# Mutating a minibinder against McpP

The target is the methyl-accepting transducer domain of McpP, a methyl-accepting chemotaxis protein from Pseudomonas putida.

Target sequence: AAHALAQSAGHVGDNAGAAQQRSAQQSLQMDQVATAVNEVTYAVQDVAKTAEQAAGEMRTAQQQVTHGQQAIHGSLAQIDRLSLTIDEAVQVIRDLAGHSTRIGGVLDVIRSIAEQTNLLALNAAIEAARAGEQGRGFAVVADEVRLLAQRTAQSTAEIHTMIEHLQSQSDAAVKAIDTSSEASRQTVEQAREAGASLDAINQVLNNLTALNASIASATLQQSHVVEEINRNVLDTA

Starting binder: SHHRRRRIERLIKRLDDIEKELEELEKQAEEIEKKNEGSGGVIKSLIKMPLFLIRMGIANAKEQMRILRILL

In silico complex, binder last:
Amino acid sequence: AAHALAQSAGHVGDNAGAAQQRSAQQSLQMDQVATAVNEVTYAVQDVAKTAEQAAGEMRTAQQQVTHGQQAIHGSLAQIDRLSLTIDEAVQVIRDLAGHSTRIGGVLDVIRSIAEQTNLLALNAAIEAARAGEQGRGFAVVADEVRLLAQRTAQSTAEIHTMIEHLQSQSDAAVKAIDTSSEASRQTVEQAREAGASLDAINQVLNNLTALNASIASATLQQSHVVEEINRNVLDTA
Amino acid sequence: SHHRRRRIERLIKRLDDIEKELEELEKQAEEIEKKNEGSGGVIKSLIKMPLFLIRMGIANAKEQMRILRILL
């Protein structure tokens, strides 16, 4: 009787110790769950904050891309207007060169008239000198006409030099315009390349926006799993 | 319990789906980074911070997966 009671008391003590170890282990597990729930809760909030920061950075980049695209469109429109102005300037300069050539032809005729007049006056002066005293009045007139012809020839020569300079300036102006036209074509090509780069950046930003939304969605799903785990732990005895 | 085991199995399957999605998202982020790694100035500057923040988000979400699997 006394031995049986002592043995039963030993089994009760062993069972009480085992129950206490299981209770302590379960309390540790509940602390681990609470810590993990807090960690995931903070992580979800951190991802949400990071996603807002990323969205803000992407919105800023999109505004810069839009501004750059508008600047490129404006520049291309300006270059189109410049090309029309260049075409008009070339036409004015070619018309000027044509008028200068025509004036050169008129000056050649005037020079020929002046040369013929000079010879006529020379002949008249010679005949007046052969007539002696009787030709003195004619000699004065002949010399005056000859001087006038020489002045006319000199004046046409000076104008001809001005026309040659004008033609040279016209040629230089066309060459300068051709250089500007080539620079304009290079600027159009550079603007189109910049436009293509901005389009590529816009594509990357669109992809990042979608990626950012998917990450936020995945994190929210993780939060739902945590909440379900938390409910299951609280419902389980 | 039979009900508890079925709920745990459902949660594990949801975690598997989430992890598969996160691995795909990480791959997409790496491809974007690689494609633009050699890019000059303006392109690199405009996408650098958004891409970094997105990669941080993926890393955080993958760390949460480890924690959630320990809970199950």
């Amino acid at each position: 009787a006394a031995h049986a009671l002592a043995q039963s008391a030993g089994h009760v003590g062993d069972n009480a110790g085992a129950a206490q170890q299981r209770s302590a282990q379960q309390s540790l597990q509940m602390d681990q769950v609470a810590t993990a729930v807090n960690e995931v809760t903070y992580a979800v909030q951190d991802v949400a904050k990071t996603a807002e920061q990323a969205a803000g950075e992407m919105r800023t980049a999109q505004q810069q891309v839009t501004h750059g695209q508008q600047a490129i469109h404006g520049s291309l429109a300006q270059i189109d207007r410049l090309s029309l102005t260049i075409d008009e300037a070339v036409q004015v300069i070619r018309d000027l060169a044509g008028h200068s050539t025509r004036i050169g032809g008129v000056l050649d005729v005037i020079r020929s008239i002046a040369e013929q007049t000079n010879l006529l006056a020379l002949n008249a002066a010679i005949e007046a000198a052969r007539a002696g005293e009787q030709g003195r009045g004619f000699a004065v007139v002949a010399d005056e006409v000859r001087l006038l012809a020489q002045r006319t020839a000199q004046s046409t020569a000076e104008i001809h030099t001005m026309i040659e300079h004008l033609q040279s300036q016209s040629d230089a102006a066309v060459k300068a315009i051709d250089t500007s036209s080539e620079a304009s074509r290079q600027t159009v090509e550079q603007a189109r390349e910049a436009g293509a780069s901005l389009d590529a950046i816009n594509q990357v930003l669109n992809n990042l926006t979608a990626l950012n939304a998917s990450i936020a969605s995945a994190t929210l799903q993780q939060s739902h799993v945590v909440e379900e785990i938390n409910r299951n732990v609280l419902d389980t005895a | 319990s039979h009900h508890r085991r079925r709920r745990i199995e459902r949660l594990i399957k949801r975690l598997d789906d989430i992890e598969k999605e996160l691995e795909e998202l990480e791959k997409q982020a790496e491809e974007i980074e690689k494609k633009n790694e050699g890019s000059g100035g303006v392109i690199k500057s405009l996408i650098k911070m958004p891409l970094f923040l997105i990669r941080m988000g993926i890393a955080n979400a993958k760390e949460q997966m480890r924690i959630l699997r320990i809970l199950l």

All structures and outcomes here are computed predictions, and none has been checked by experiment.

1. Variant Ile54Ala is predicted to be strongly affinity-lowering compared with the starting design, our first reference. Ile54, on binder helix 2, nestles against the target's Leu208, Leu211, Asn212 and Ile215. With alanine, the binder has no reliable placement, probably because a methyl group cannot fill this largely hydrophobic patch. Ile54 stays.

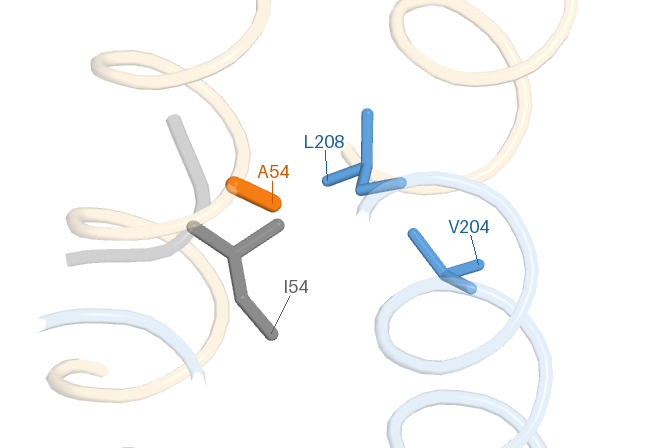
Ile54Ala near target Val204 and Leu208, with the old binder overlaid on the new pose, the old side chain gray, the new one orange and target residues blue. Dashes in these pictures mark polar contacts in a single prediction; a bond that most other predictions lack is treated as absent in the text.

2. The Gly57Phe mutant is expected to bind less avidly than the reference. Gly57, on binder helix 2, only grazes target Val47 and Ile215, and with phenylalanine the binding mode becomes uncertain. The ring may be too bulky for that space, and the mutation is dropped.

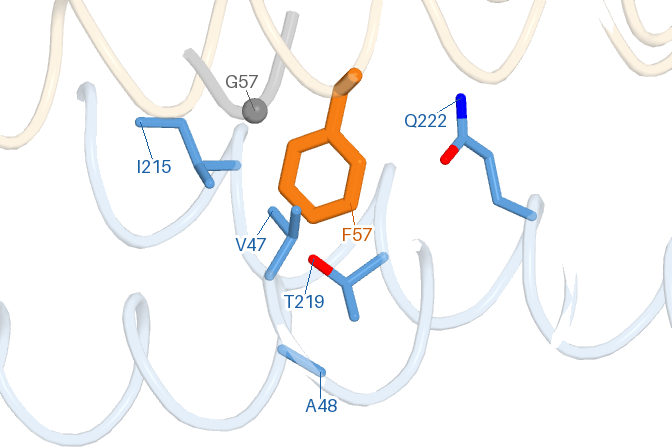
Gly57Phe near target Val47, Ile215, Thr219 and Gln222, with the old binder overlaid on the new pose.

3. Following Arg7Pro, the binder will probably bind less tightly, according to the prediction. Either residue at this helix 1 position just brushes target Asn232. Contacts shift elsewhere, and the losses include binder Arg14's salt bridge to target Glu228. Proline lacks the backbone NH that helical hydrogen bonding needs, so it may distort the helix. Arg7 stays.

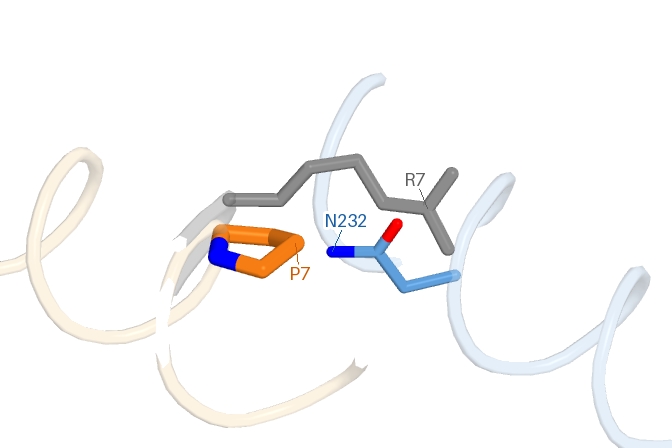
Arg7Pro beside target Asn232.

4. With Ile18Val, predicted affinity falls sharply. Ile18, on binder helix 1, rests against target Gln221 and Gln222, whereas the valine mutant cannot be placed with confidence. Valine is just one carbon smaller, which suggests that the reach of this side chain matters. The reference is unchanged.

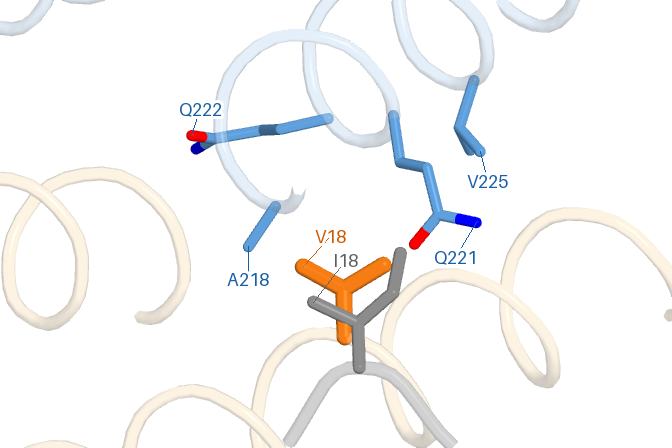
Ile18Val among target Ala218, Gln221, Gln222 and Val225.

5. Variant Gly57Asn is predicted to be strongly affinity-enhancing. Where glycine hardly met the target, asparagine hydrogen-bonds to the backbone of target Val47 and packs against Val47 and Thr50, although binder Ile54 loses touch with target Leu211. A modest polar side chain seems to fill the gap while finding a partner for its amide. This mutant becomes the reference.

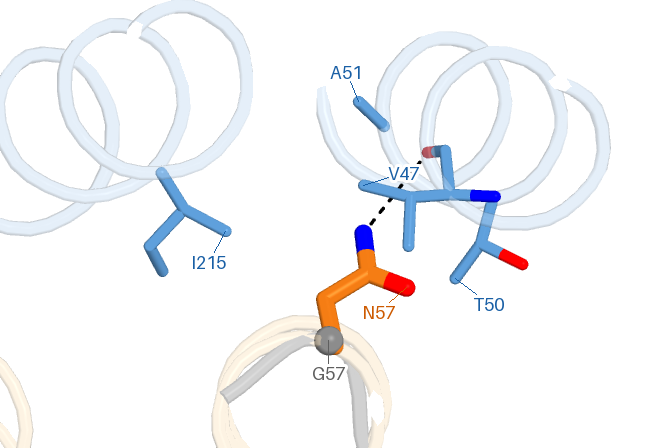
Gly57Asn among target Val47, Thr50, Ala51 and Ile215.

6. The Met56Leu mutant is expected to bind less avidly than the reference. Met56, on binder helix 2, skims target Thr50, while leucine makes no lasting contact. Farther off, binder Arg4 and Arg7 lose hydrogen bonds to target Thr236 and Asn232. The small local change does not readily explain the result. Met56 stays.

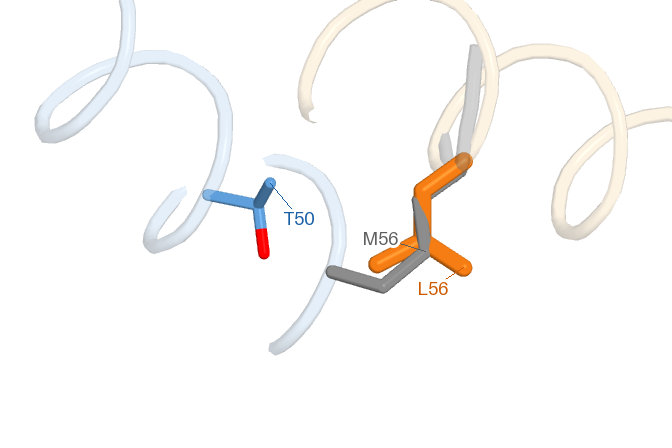
Met56Leu beside target Thr50.

7. Following Leu25Lys, the binder is predicted to hold the target slightly more tightly. Both residues at this helix 1 position lie against target Leu211, Ser214 and Ile215, and binder Leu22 now reaches target Ala218. Lysine's hydrocarbon stem can plausibly stand in for leucine while its charged tip stays in water. The mutation is carried forward.

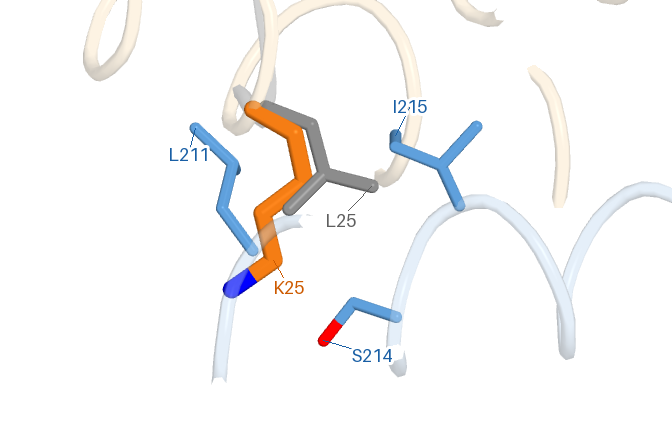
Leu25Lys with target Leu211, Ser214 and Ile215.

8. With Ile43Thr, computed affinity holds steady. Threonine, like isoleucine, meets target Ile201 from binder helix 2. Elsewhere, binder Arg7 gains a salt bridge to target Asp235, while binder Asn60 parts from target Val47. The position appears to tolerate a smaller, more polar residue, but the reference keeps Ile43.

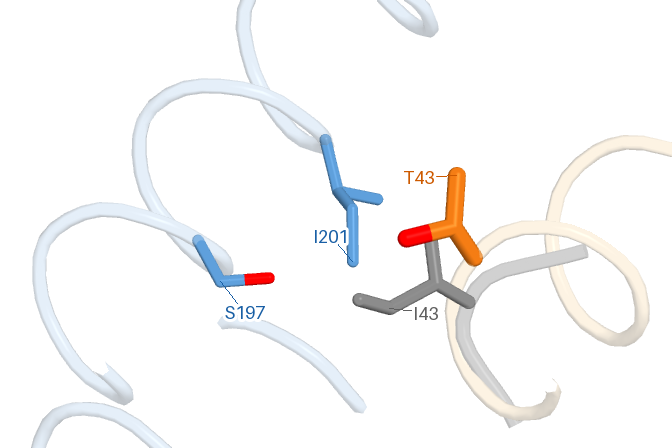
Ile43Thr near target Ser197 and Ile201.

9. Variant Ala61Val is predicted to be strongly affinity-lowering. The backbone of Ala61, on binder helix 2, hydrogen-bonds to target Gln222, and with valine no dependable complex emerges. Valine branches right beside the backbone, which may obstruct that close approach in this pose. Ala61 stays.

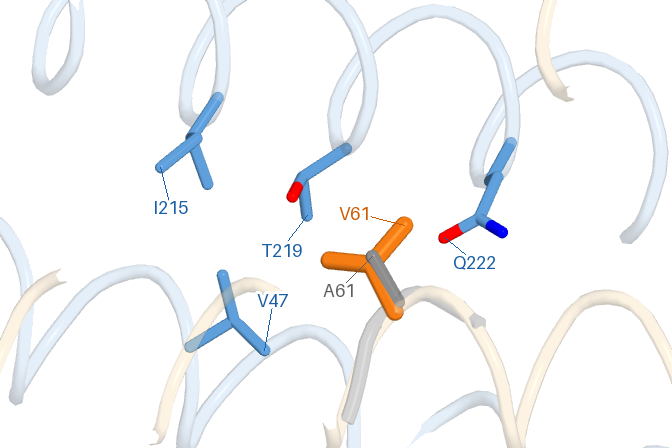
Ala61Val among target Val47, Ile215, Thr219 and Gln222.

10. The Pro50Val mutant is expected to bind slightly more avidly than the reference. Pro50, on binder helix 2, leans on target Glu57 and Met58, but the pose shifts and valine meets target Leu208 and Leu211 instead. Binder Ile43 picks up target Leu205, while binder Arg14 loses its salt bridge to target Glu228. Both the hydrophobic fit and the removal of a proline from the helix could contribute. This mutant becomes the reference.

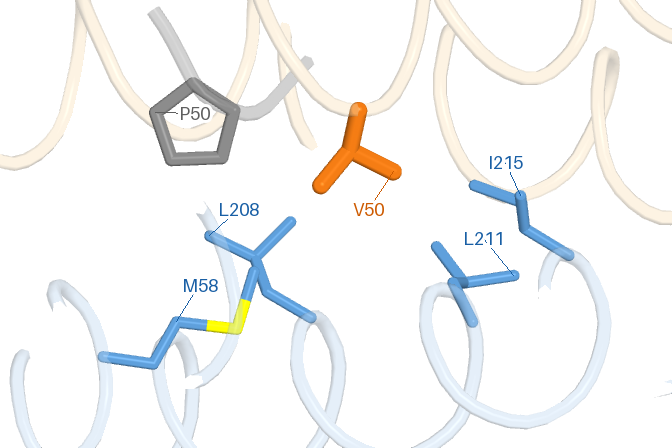
Pro50Val near target Met58, Leu208, Leu211 and Ile215, with the old binder overlaid on the new pose.

11. Following Asn60Val, the binder is predicted to bind about as tightly as the reference. Asn60, on binder helix 2, sits against target Val40, Ala43 and Val44, whereas valine contacts target Gln222. Binder Asn57 also trades a hydrogen bond to target Ile215 for one to Gln222. The exchanges may cancel out, and Asn60 stays.

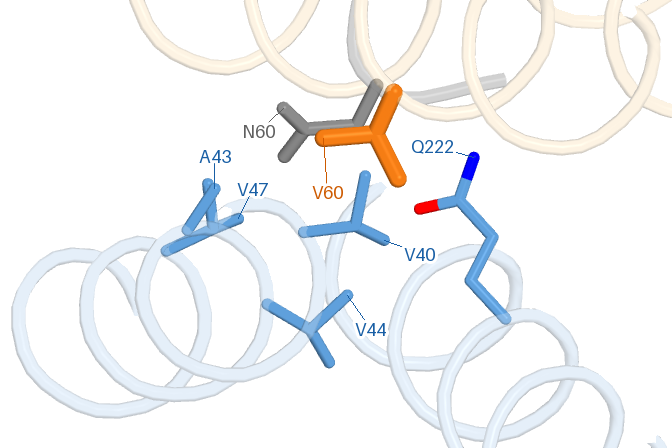
Asn60Val among target Val40, Ala43, Val44 and Gln222.

12. With Ala61His, modelled affinity is essentially unchanged. In the current pose, binder Ala61 only brushes target Gln222, and histidine does the same. Size alone therefore cannot explain the earlier valine result: either branching matters, or the shifted pose leaves more room. The reference keeps alanine.

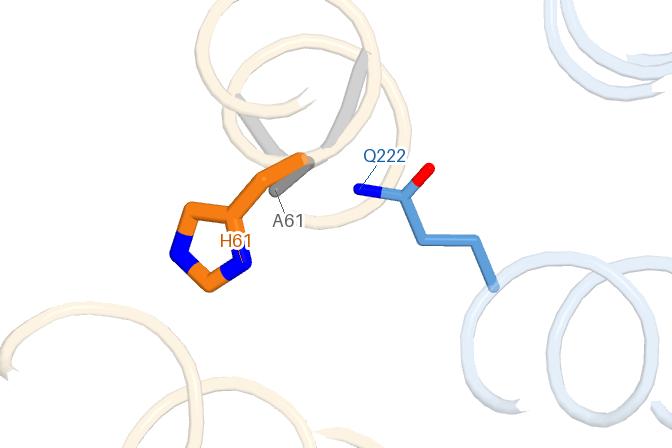
Ala61His beside target Gln222.

13. Variant Lys25Met is predicted to be affinity-preserving. Binder Lys25 now touches target Leu211 and Ser214, and methionine keeps these contacts while adding Ile215. The similar results for leucine, lysine and methionine suggest that a flexible hydrocarbon stretch matters more here than charge. Lys25 stays.

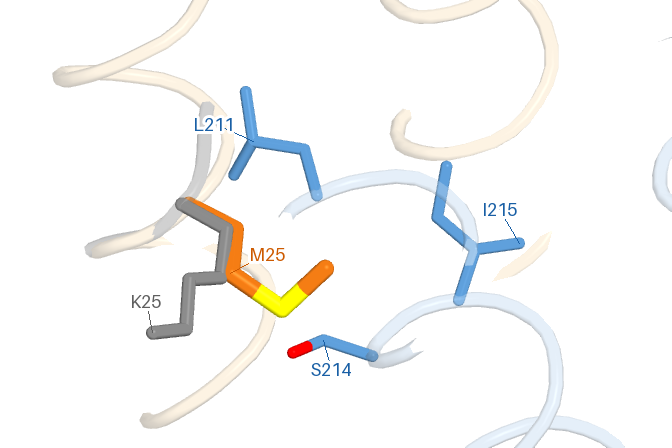
Lys25Met with target Leu211, Ser214 and Ile215.

14. The Met56Phe mutant is expected to bind much as the reference does. Binder Met56 scarcely reaches target Val47, while phenylalanine settles against both Ala43 and Val47. Binder Arg14 replaces Arg7 as the salt-bridge partner of target Glu228, and binder Asn60 loses target Val40. The added packing brings no evident net gain, so Met56 stays.

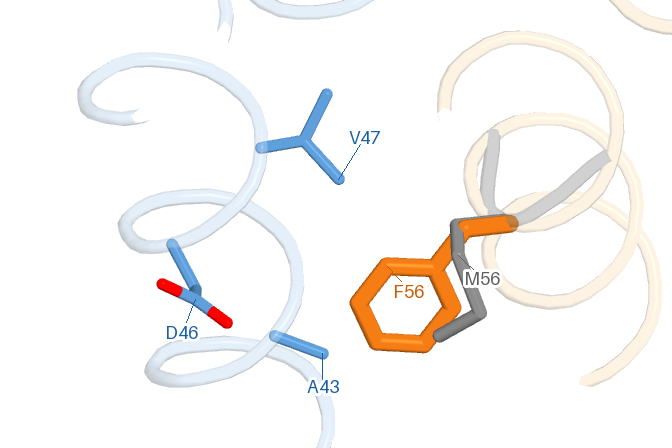
Met56Phe near target Ala43, Asp46 and Val47.

15. Following Asn60Ala, predicted binding is about as tight as before. Alanine keeps only faint contact with target Val40, Val44 and Gln222, giving up asparagine's packing, while binder Met56 closes on target Val47. As with valine, the result suggests that this asparagine is dispensable. The reference is unchanged.

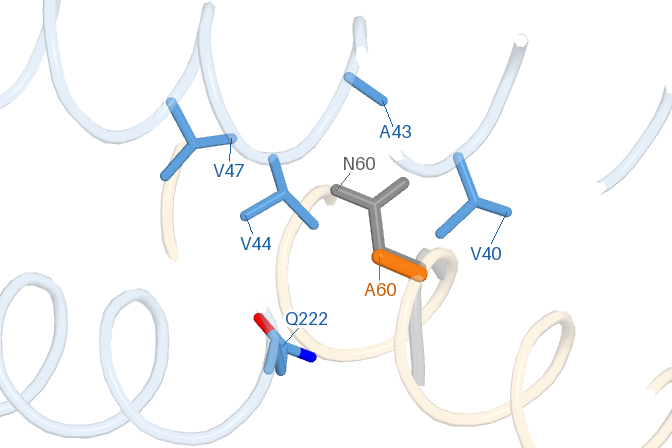
Asn60Ala among target Val40, Ala43, Val44 and Gln222.

16. With Asn57Phe, predicted affinity falls steeply. In the current pose, the side chain of binder Asn57 hydrogen-bonds to target Thr219 and the backbone of target Ile215. Phenylalanine loses those bonds, though it packs against target Val47, Ile215, Thr219 and Gln222 and keeps its own backbone's bond to Gln222. A bulky nonpolar ring seems a poor substitute for a compact amide here, consistent with Gly57Phe. Asn57 stays.

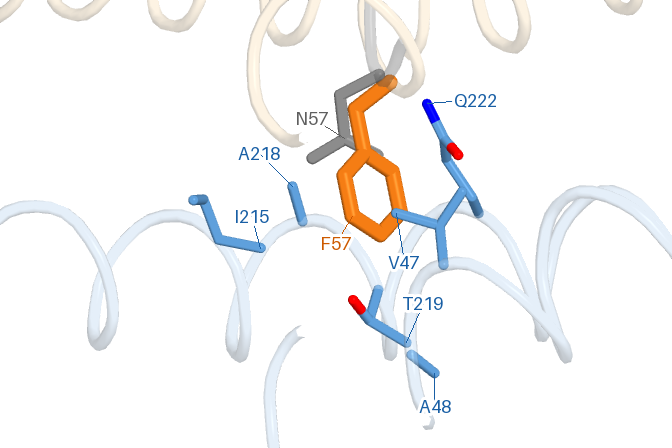
Asn57Phe among target Val47, Ile215, Thr219 and Gln222.

The best design overall is mutant 10, which carries Gly57Asn, Leu25Lys and Pro50Val. It is predicted to bind far better than the starting design, through a confidently modelled interface.

Final binder: SHHRRRRIERLIKRLDDIEKELEEKEKQAEEIEKKNEGSGGVIKSLIKMVLFLIRMNIANAKEQMRILRILL

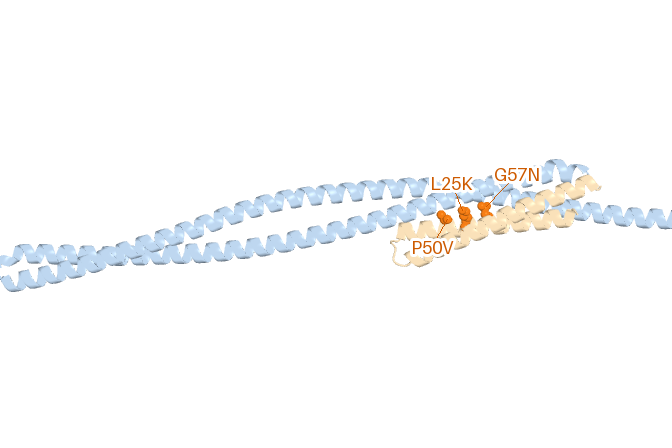
The whole final complex, with the target pale blue, the binder pale orange and side chains that differ from the start as orange spheres.

Against this target, the predictions favor a long, mostly hydrophobic binder face with a polar anchor at position 57. Asparagine there gives the largest gain and ends up hydrogen-bonded to target Ile215, Thr219 and Gln222. They also favor keeping isoleucine at binder positions 18 and 54, against target Gln221 and Ile215, although both were probed only in the starting design. Smaller gains come from valine at binder position 50, facing target Leu208 and Leu211, and lysine at 25, where methionine does about as well. Binder positions 43 and 60 look forgiving.

The predictions argue against trimming binder Ile18 or Ile54, putting phenylalanine at 57 or leucine at 56, and probably against proline at 7. Valine at binder position 61 is also best avoided, at least where the backbone there sits close to target Gln222.